Researcher: Which two sequences are we starting from?

Modeller: The target is a putative pterin-4-alpha-carbinolamine dehydratase from bacteria, and the binder is an 82-residue helical minibinder.

Target sequence: MTERKKLESRDIDQRLGGVRGWTVANGKLHKEFQFEDFVQAFGFMSSVALIAESMNHHPEWSNVYNKVKVDLNTHSAGGISELDFEFARKVDALERPRS

Starting binder sequence: SEEKYRRAGEEFMKEFNKFLEEHKDEISLEILERLVRLMRKEIEENPEVSEEALRDPKKREKAMKLITKIFRRVVRRLFKEQ

Modelled complex:
Amino acid sequence: MTERKKLESRDIDQRLGGVRGWTVANGKLHKEFQFEDFVQAFGFMSSVALIAESMNHHPEWSNVYNKVKVDLNTHSAGGISELDFEFARKVDALERPRS
Amino acid sequence: SEEKYRRAGEEFMKEFNKFLEEHKDEISLEILERLVRLMRKEIEENPEVSEEALRDPKKREKAMKLITKIFRRVVRRLFKEQ
């Protein structure tokens, strides 16, 4: 069971090593994505929507054309929690590199 | 302007989030794959939402607004055929 407790800065710093390209911005776990065109960005957002439904946890996000910005926090915790890192790991798995 | 372009993108995201909420019990990988295919087709058939239009500071706001109109049309088509 993923804990919904607010993480302290040290705990956040440790967990940042387990995700790719996520940073802390304005008290939220943040990542920006850029795609070749709108349709690819739209397909990505559709995949993230499935993750959000499966976890019953939804990002604050935006899209303009081929760019998507994702901000994660746990409102009931008053900050970033382990749930946000679980979400980030699932999103990173969508970009899984394979040779 | 850049602000109007950003607000056009916000309008699209509002519509996308509304779609997700309204069809929460119907969202599946199959439905979303069909949605992506229909969006690709409609965009490819509309030169006003080309890569060039979306990158042009003079055209990109209108292009994003057209994407939102296309999205609304595609969603209606997707669920009318059921």

Every structure and every outcome we discuss is computed from modelled complexes; nothing here has been measured.

Researcher: What does the site look like?

Modeller: One target helix supplies Phe38, Val39, Phe42, Gly43, Met45, Ser46, Ala49, Leu50 and Glu53. Beside it lie strand residues Trp61 to Val64, and loop residues Glu36, Asp37 and Tyr65. It is a largely greasy surface with acidic residues near its edges. The binder covers it mainly with helices 1 and 2, while helices 3 and 4 add contacts at Tyr65, Phe38 and Phe42.

Researcher: Take L20F in trial 1. Binder Leu20, on helix 1, sits against target Ala49. What does a larger, aromatic side chain do?

Modeller: It is expected to hurt, so Leu20 stays. Phe20 still meets Ala49 and adds Ser46, but the extra contact brings no predicted gain. The ring is probably bulkier than this spot prefers.

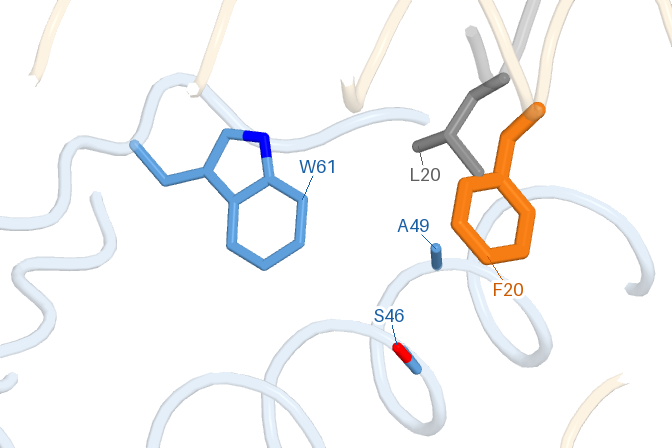
Close-up of L20F, with the old side chain in gray, the new one in orange and target residues Ser46, Ala49 and Trp61 in blue. The close-ups each come from a single predicted structure, whose polar contacts are dashed; the description keeps to bonds found in a majority of the models.

Researcher: Trial 2 is I67M. Ile67 on binder helix 4 rests on target Phe38. Does a longer, more flexible side chain serve as well?

Modeller: The modelled interface deteriorates, and the parent sequence is unchanged. Met67 still touches Phe38, so the contacts alone don't explain the loss.

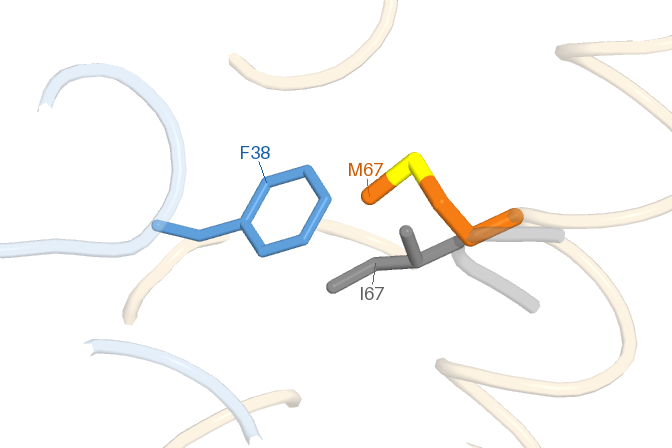
Close-up of I67M beside target Phe38.

Researcher: Trial 3 combines F16P, L29R, L35Q and I67H. In the parent sequence, Phe16 packs against target Phe42, Met45 and Trp61, Leu29 against Leu50, Leu35 against Phe42, and Ile67 against Phe38. What happens?

Modeller: A large predicted loss, so none of the four is kept. The model no longer places the complex reliably, which leaves no new contacts to read. Losing greasy surface at several positions at once is a likely cause, but the trial can't apportion blame.

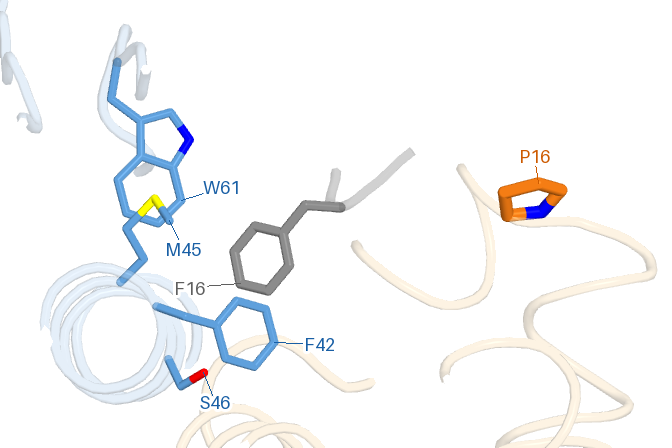
Close-up of F16P laid onto the earlier design's pose, with target residues Phe42, Met45, Ser46 and Trp61.

Researcher: In trial 4 the mutations are Y5M, L20R, L35D and R40E. Tyr5 touches target Val64, Leu20 touches Ala49, Leu35 touches Phe42, and Arg40 lies along Val39. Can the interface absorb these?

Modeller: Apparently not: binding is predicted to be far worse, and the parent sequence stands. Again the pose is too uncertain to interpret. L35D would set a charge against greasy Phe42, a plausible contributor, though the four changes can't be separated.

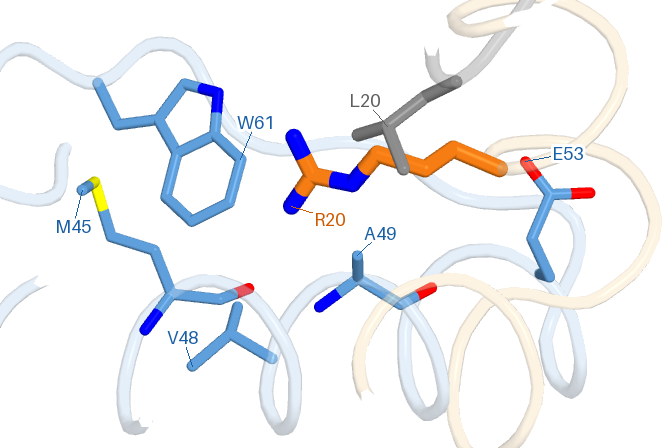
Close-up of L20R laid onto the earlier design's pose, with target residues Met45, Val48, Ala49, Glu53 and Trp61.

Researcher: Trial 5 brings K24R, L35I, I43F and L78F. Lys24 packs on target Glu53, Leu35 on Phe42 and Ile43 on Phe38; Leu78 has no steady target contact. Do these milder swaps fare differently?

Modeller: The set is still expected to hurt, so it is dropped. Yet Arg24 forms a salt bridge with Glu53, Ile35 keeps Phe42, and Phe43 reaches both Phe38 and Val39. Residue 78 stays away from the target. The contacts look healthy and don't explain the loss.

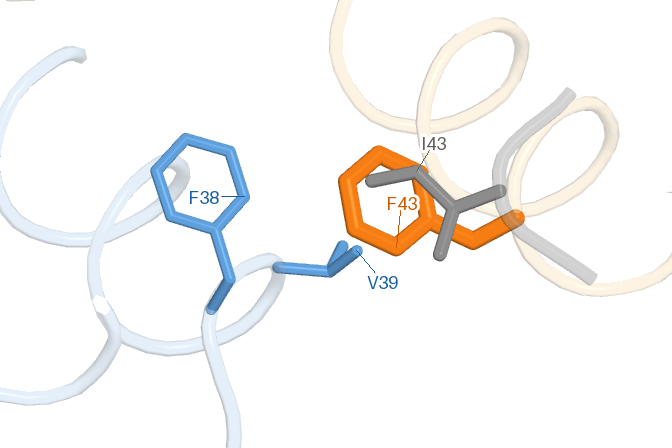
Close-up of I43F, with target residues Phe38 and Val39.

Researcher: Trial 6 returns to Leu20, which packs on target Ala49, with L20Y. Could a hydroxyl make the aromatic ring worthwhile?

Modeller: The predicted loss is large, and leucine remains. Tyr20 packs on Ala49, Glu53 and His58 and hydrogen-bonds to the latter two, while binder Leu29 loses its contact with target Leu50. As with phenylalanine, size may be the problem beside small Ala49; the added hydrogen bonds don't make up for it.

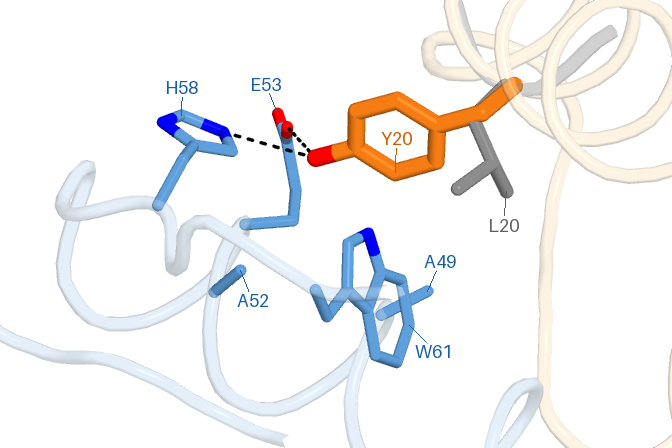
Close-up of L20Y, with target residues Ala49, Ala52, Glu53, His58 and Trp61.

Researcher: For trial 7, I67V trims the isoleucine that sits on target Phe38. Is a smaller side chain enough?

Modeller: No, the modelled interface gets worse, and Ile67 is retained. Val67 still meets Phe38, but with less greasy surface to offer, which may account for the loss.

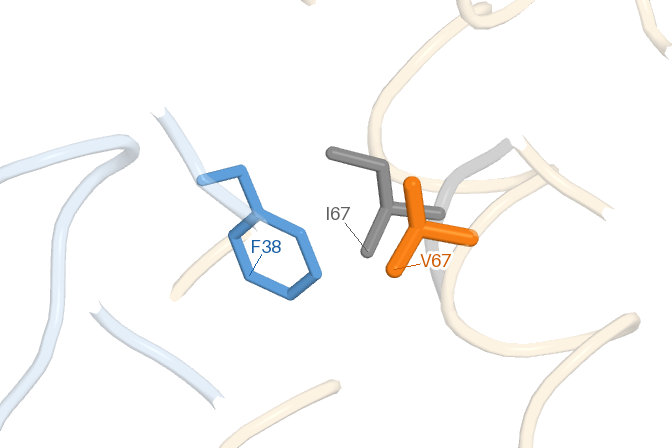
Close-up of I67V beside target Phe38.

Researcher: Trial 8 makes Y5E, F12Q, E51K and L54S together. Tyr5 packs on target Val64, and Phe12 on Phe38 and Phe42. Glu51 hydrogen-bonds to Tyr65 but sits near like-charged Asp37; Leu54 also packs on Tyr65. Does the charge reversal at 51 pay?

Modeller: Not in this company: the combination brings a predicted loss and is rejected. Glu5 still touches Val64, but Gln12 keeps only a faint contact with Phe42, and Lys51 and Ser54 only graze Tyr65. The backbone of binder Val49 gains a hydrogen bond to Tyr65. Thinner greasy contact probably matters, but E51K itself remains untested alone.

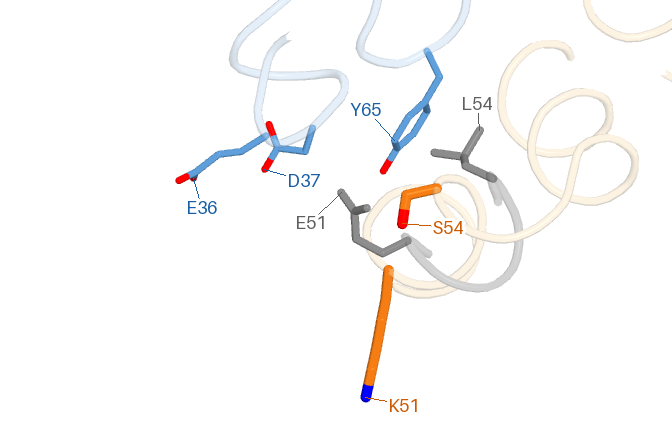
Close-up of E51K and L54S, with target residues Glu36, Asp37 and Tyr65.

Researcher: Trial 9 has Y5F, L32M, L54A and F71G. Tyr5 rests on target Val64, Leu32 on Ser46 and Leu50, Leu54 on Tyr65, and Phe71 on Phe42. What is the outcome?

Modeller: The set is expected to hurt badly, and the parent sequence holds. No dependable pose emerges. L54A and F71G both remove greasy bulk, a possible cause, but this trial doesn't show which mutation is responsible.

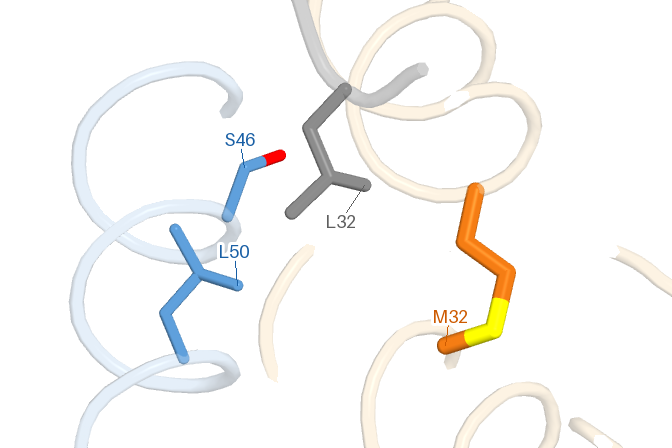
Close-up of L32M laid onto the earlier design's pose, with target residues Ser46 and Leu50.

Researcher: Trial 10 groups F12L, L32D, M39D and R40S. Phe12 covers target Phe38 and Phe42, Leu32 meets Ser46 and Leu50, Met39 meets Phe42, and Arg40 meets Val39. Can helix 2 carry two new acids here?

Modeller: Binding is predicted to collapse, so all four are discarded. The new arrangement can't be read with confidence. Placing two negative charges against a mostly greasy surface is a likely burden, though F12L and R40S may also contribute.

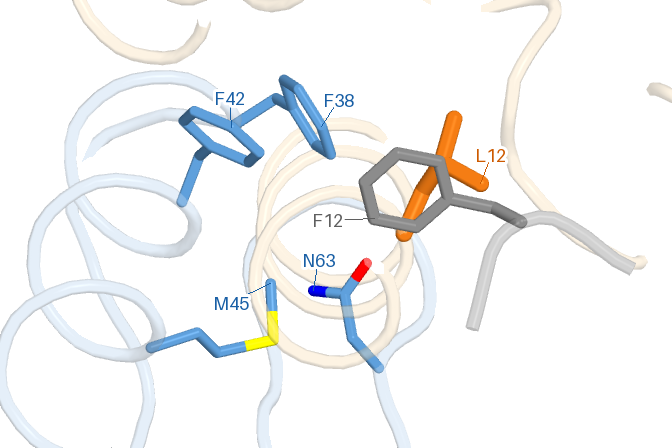
Close-up of F12L laid onto the earlier design's pose, with target residues Phe38, Phe42, Met45 and Asn63.

Researcher: Trial 11 is a single mutation, F71V, on helix 4. Phe71 packs against target Phe42. Is its ring needed?

Modeller: It seems so: this one change produces a large predicted loss, and Phe71 stays. The model gives no trustworthy placement for the variant. Valine is smaller and has no aromatic ring to set against Phe42, which plausibly explains the damage.

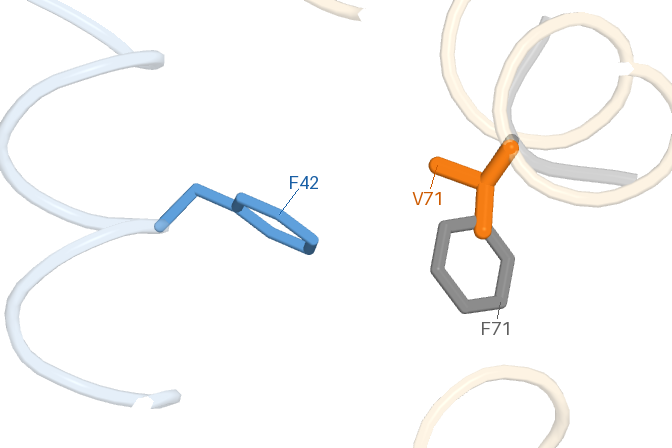
Close-up of F71V laid onto the earlier design's pose, with target Phe42.

Researcher: In trial 12, R40W replaces the helix 2 arginine that lies along target Val39. Would a big aromatic cover it better?

Modeller: The modelled interface deteriorates sharply, and Arg40 is kept. Trp40 still packs on Val39, so that contact isn't what is missing. Loss of the positive charge near an acidic part of the target may matter.

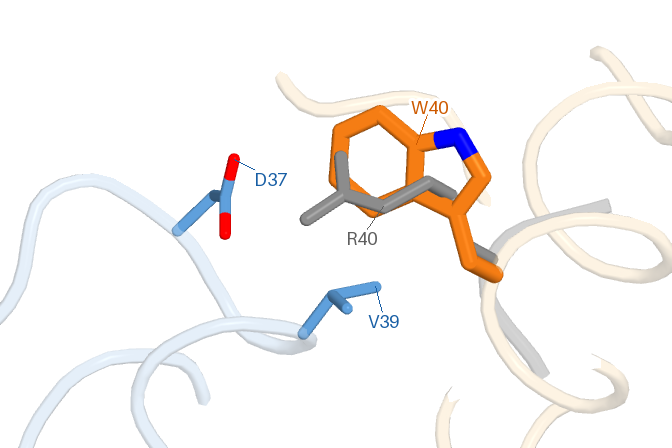
Close-up of R40W, with target residues Asp37 and Val39.

Researcher: Trial 13 is I27L, in the loop between helices 1 and 2. Ile27 makes only a marginal contact with target Leu50. Does moving the branch point change anything?

Modeller: Yes, a predicted gain, and L27 enters the parent sequence. Leu27 now packs on Glu53 instead. The differently shaped side chain may simply find a firmer contact there.

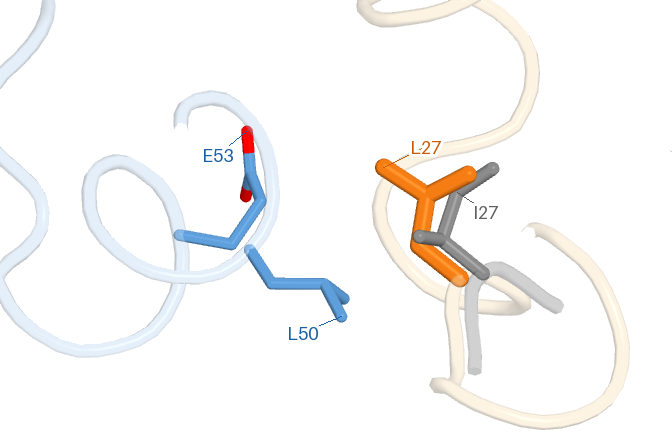
Close-up of I27L, with target residues Leu50 and Glu53.

Researcher: Trial 14 tests K24R by itself on that new parent sequence. Lys24 packs on target Glu53. Does arginine improve on it?

Modeller: The prediction is essentially level, so Lys24 remains. Arg24 keeps the packing and adds a salt bridge with Glu53. Both side chains are positively charged, which may be why the swap matters so little.

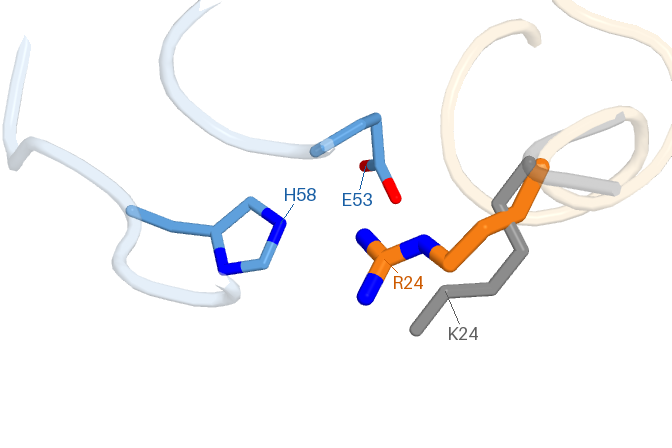
Close-up of K24R, with target residues Glu53 and His58.

Researcher: Trial 15, N17L, replaces a helix 1 asparagine that hydrogen-bonds to target Trp61. Would greasy packing be a fair exchange?

Modeller: It is expected to hurt, and Asn17 stays. Leu17 packs on Trp61 but can't replace the side chain's hydrogen bond, a likely part of the cost. Binder Met13 also loses its contact with target Asn63.

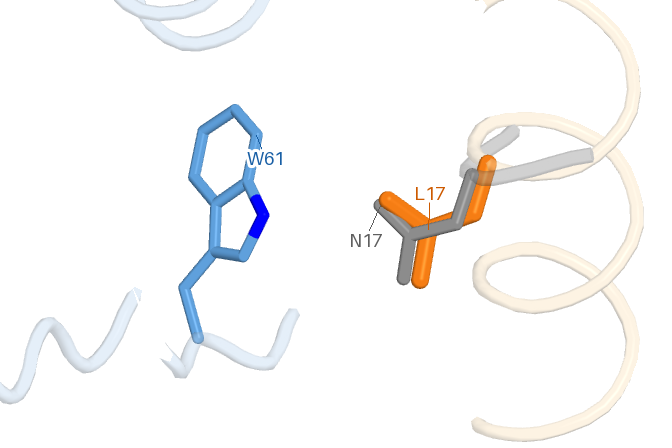
Close-up of N17L beside target Trp61.

Researcher: Trial 16 reverses a charge with R7E. Arg7 is on helix 1 but has no steady contact with the target. Does it matter?

Modeller: Hardly: there is no meaningful predicted change, and Arg7 is retained. Glu7 makes no steady contact either, consistent with a position outside the interface.

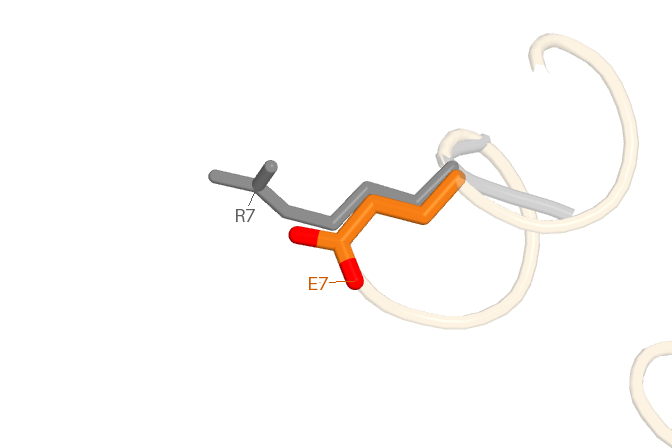
Close-up of R7E, with no target residue close enough to be drawn.

Researcher: Trial 17 joins Y5F, G9S, L32M and E51D. Tyr5 packs on target Val64, Gly9 lightly touches Asn63 and Val64, and Leu32 packs on Ser46 and Leu50. Glu51 contacts Tyr65 and Asp37, despite sharing Asp37's charge. How does the set perform?

Modeller: The modelled interface improves, and all four mutations join L27 in the parent sequence. Phe5 and Ser9 pack on Val64, and Met32 keeps Ser46 and Leu50. Asp51 retains its hydrogen bond to Tyr65 without the close approach to Asp37, so the shorter acid may ease repulsion. Elsewhere, binder Ile43 gains Val39 and Met64 gains Phe38. The credit belongs to the set, not to any one member.

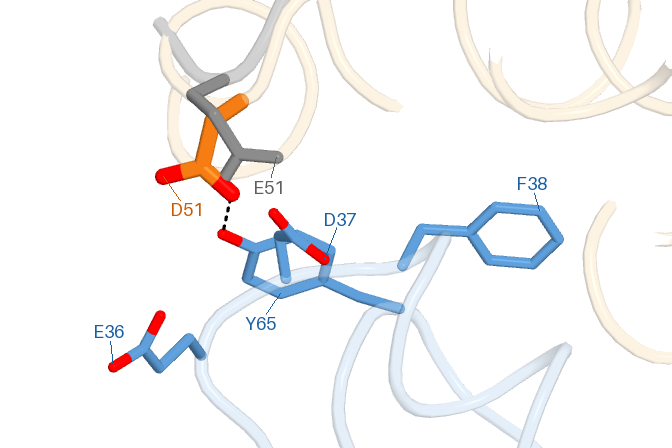
Close-up of E51D, with target residues Glu36, Asp37, Phe38 and Tyr65.

Researcher: Trial 18 proposes L27I, M32Y, R40L and L54K. Leu27 packs on target Glu53, Met32 on Ser46 and Leu50, Arg40 on Val39, and Leu54 on Tyr65. Does the updated interface tolerate them?

Modeller: A large predicted loss follows, and the parent sequence is untouched. The pose is too unsure to yield contacts. R40L removes a positive charge, as R40W does, which may contribute, but the trial can't isolate it.

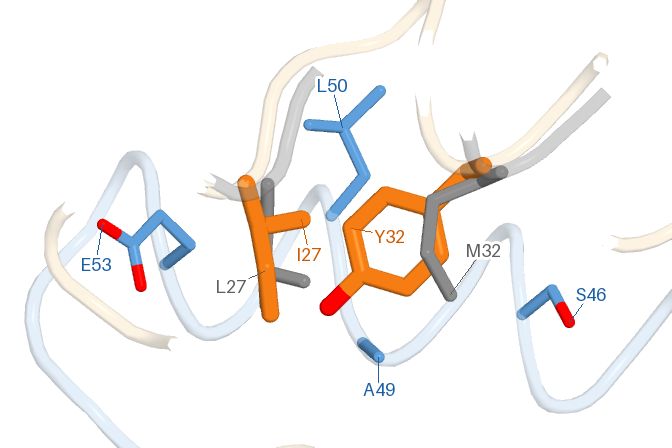
Close-up of M32Y and L27I, with target residues Ser46, Ala49, Leu50 and Glu53.

Researcher: Trial 19 is L29S. Leu29 on helix 2 packs on target Leu50. Is that greasy contact essential?

Modeller: It appears not: the predicted outcome is about the same, and Leu29 is kept. Ser29 only skims Leu50, so this contact probably contributes little.

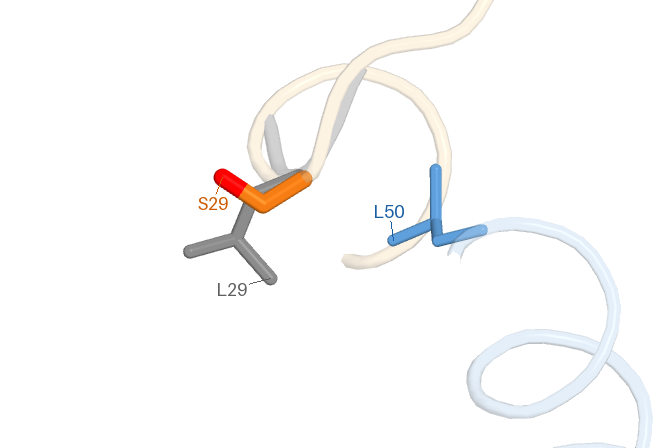
Close-up of L29S beside target Leu50.

Researcher: Which sequence is the overall best, then?

Modeller: The parent sequence from trial 17, carrying Y5F, G9S, I27L, L32M and E51D. It is predicted to bind far better than the start.

Final binder sequence: SEEKFRRASEEFMKEFNKFLEEHKDELSLEIMERLVRLMRKEIEENPEVSDEALRDPKKREKAMKLITKIFRRVVRRLFKEQ

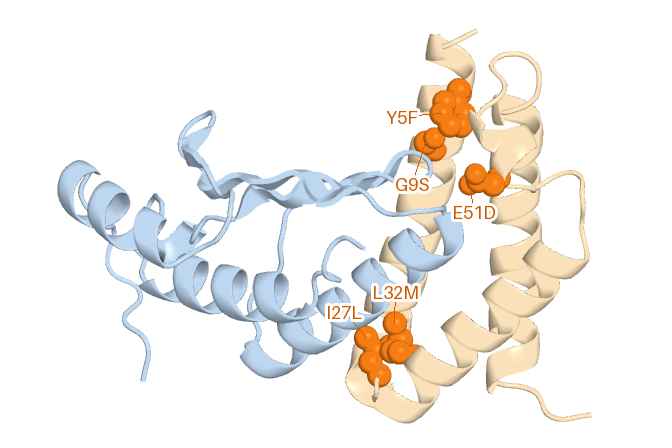
The whole final complex, with the target in pale blue, the binder in pale orange and the side chains that differ from the start as orange spheres.

Researcher: What does this target want from a binder?

Modeller: The predictions favor a greasy core around target Phe38 and Phe42. Phe71 is the clearest case: keep its aromatic ring. Ile67 outperforms both methionine and valine, and Leu20 outperforms larger aromatics beside Ala49. Phe12, Phe16, Leu35 and Met39 also line this surface, but were changed only in groups, so their individual weight is unknown.

Around that core, polarity needs placing with care. Keep Asn17 for its hydrogen bond to Trp61, and Arg40 beside Val39, where every replacement tried accompanies a predicted loss. Position 24 accepts lysine or arginine opposite Glu53. At 51, a short acid that reaches Tyr65 belongs to a successful set, as do Phe5, Ser9 and Met32. Leucine at 27 helps by itself.

Researcher: And what should a designer avoid?

Modeller: Avoid shrinking Phe71, putting bulky rings at 20, and trading Asn17's hydrogen bond for grease. Be wary of charges facing the greasy helix, though that evidence comes from combined mutations. Nor is a longer contact list a guarantee: L20Y adds hydrogen bonds and is still predicted to lose badly, while L29S gives up packing at little predicted cost.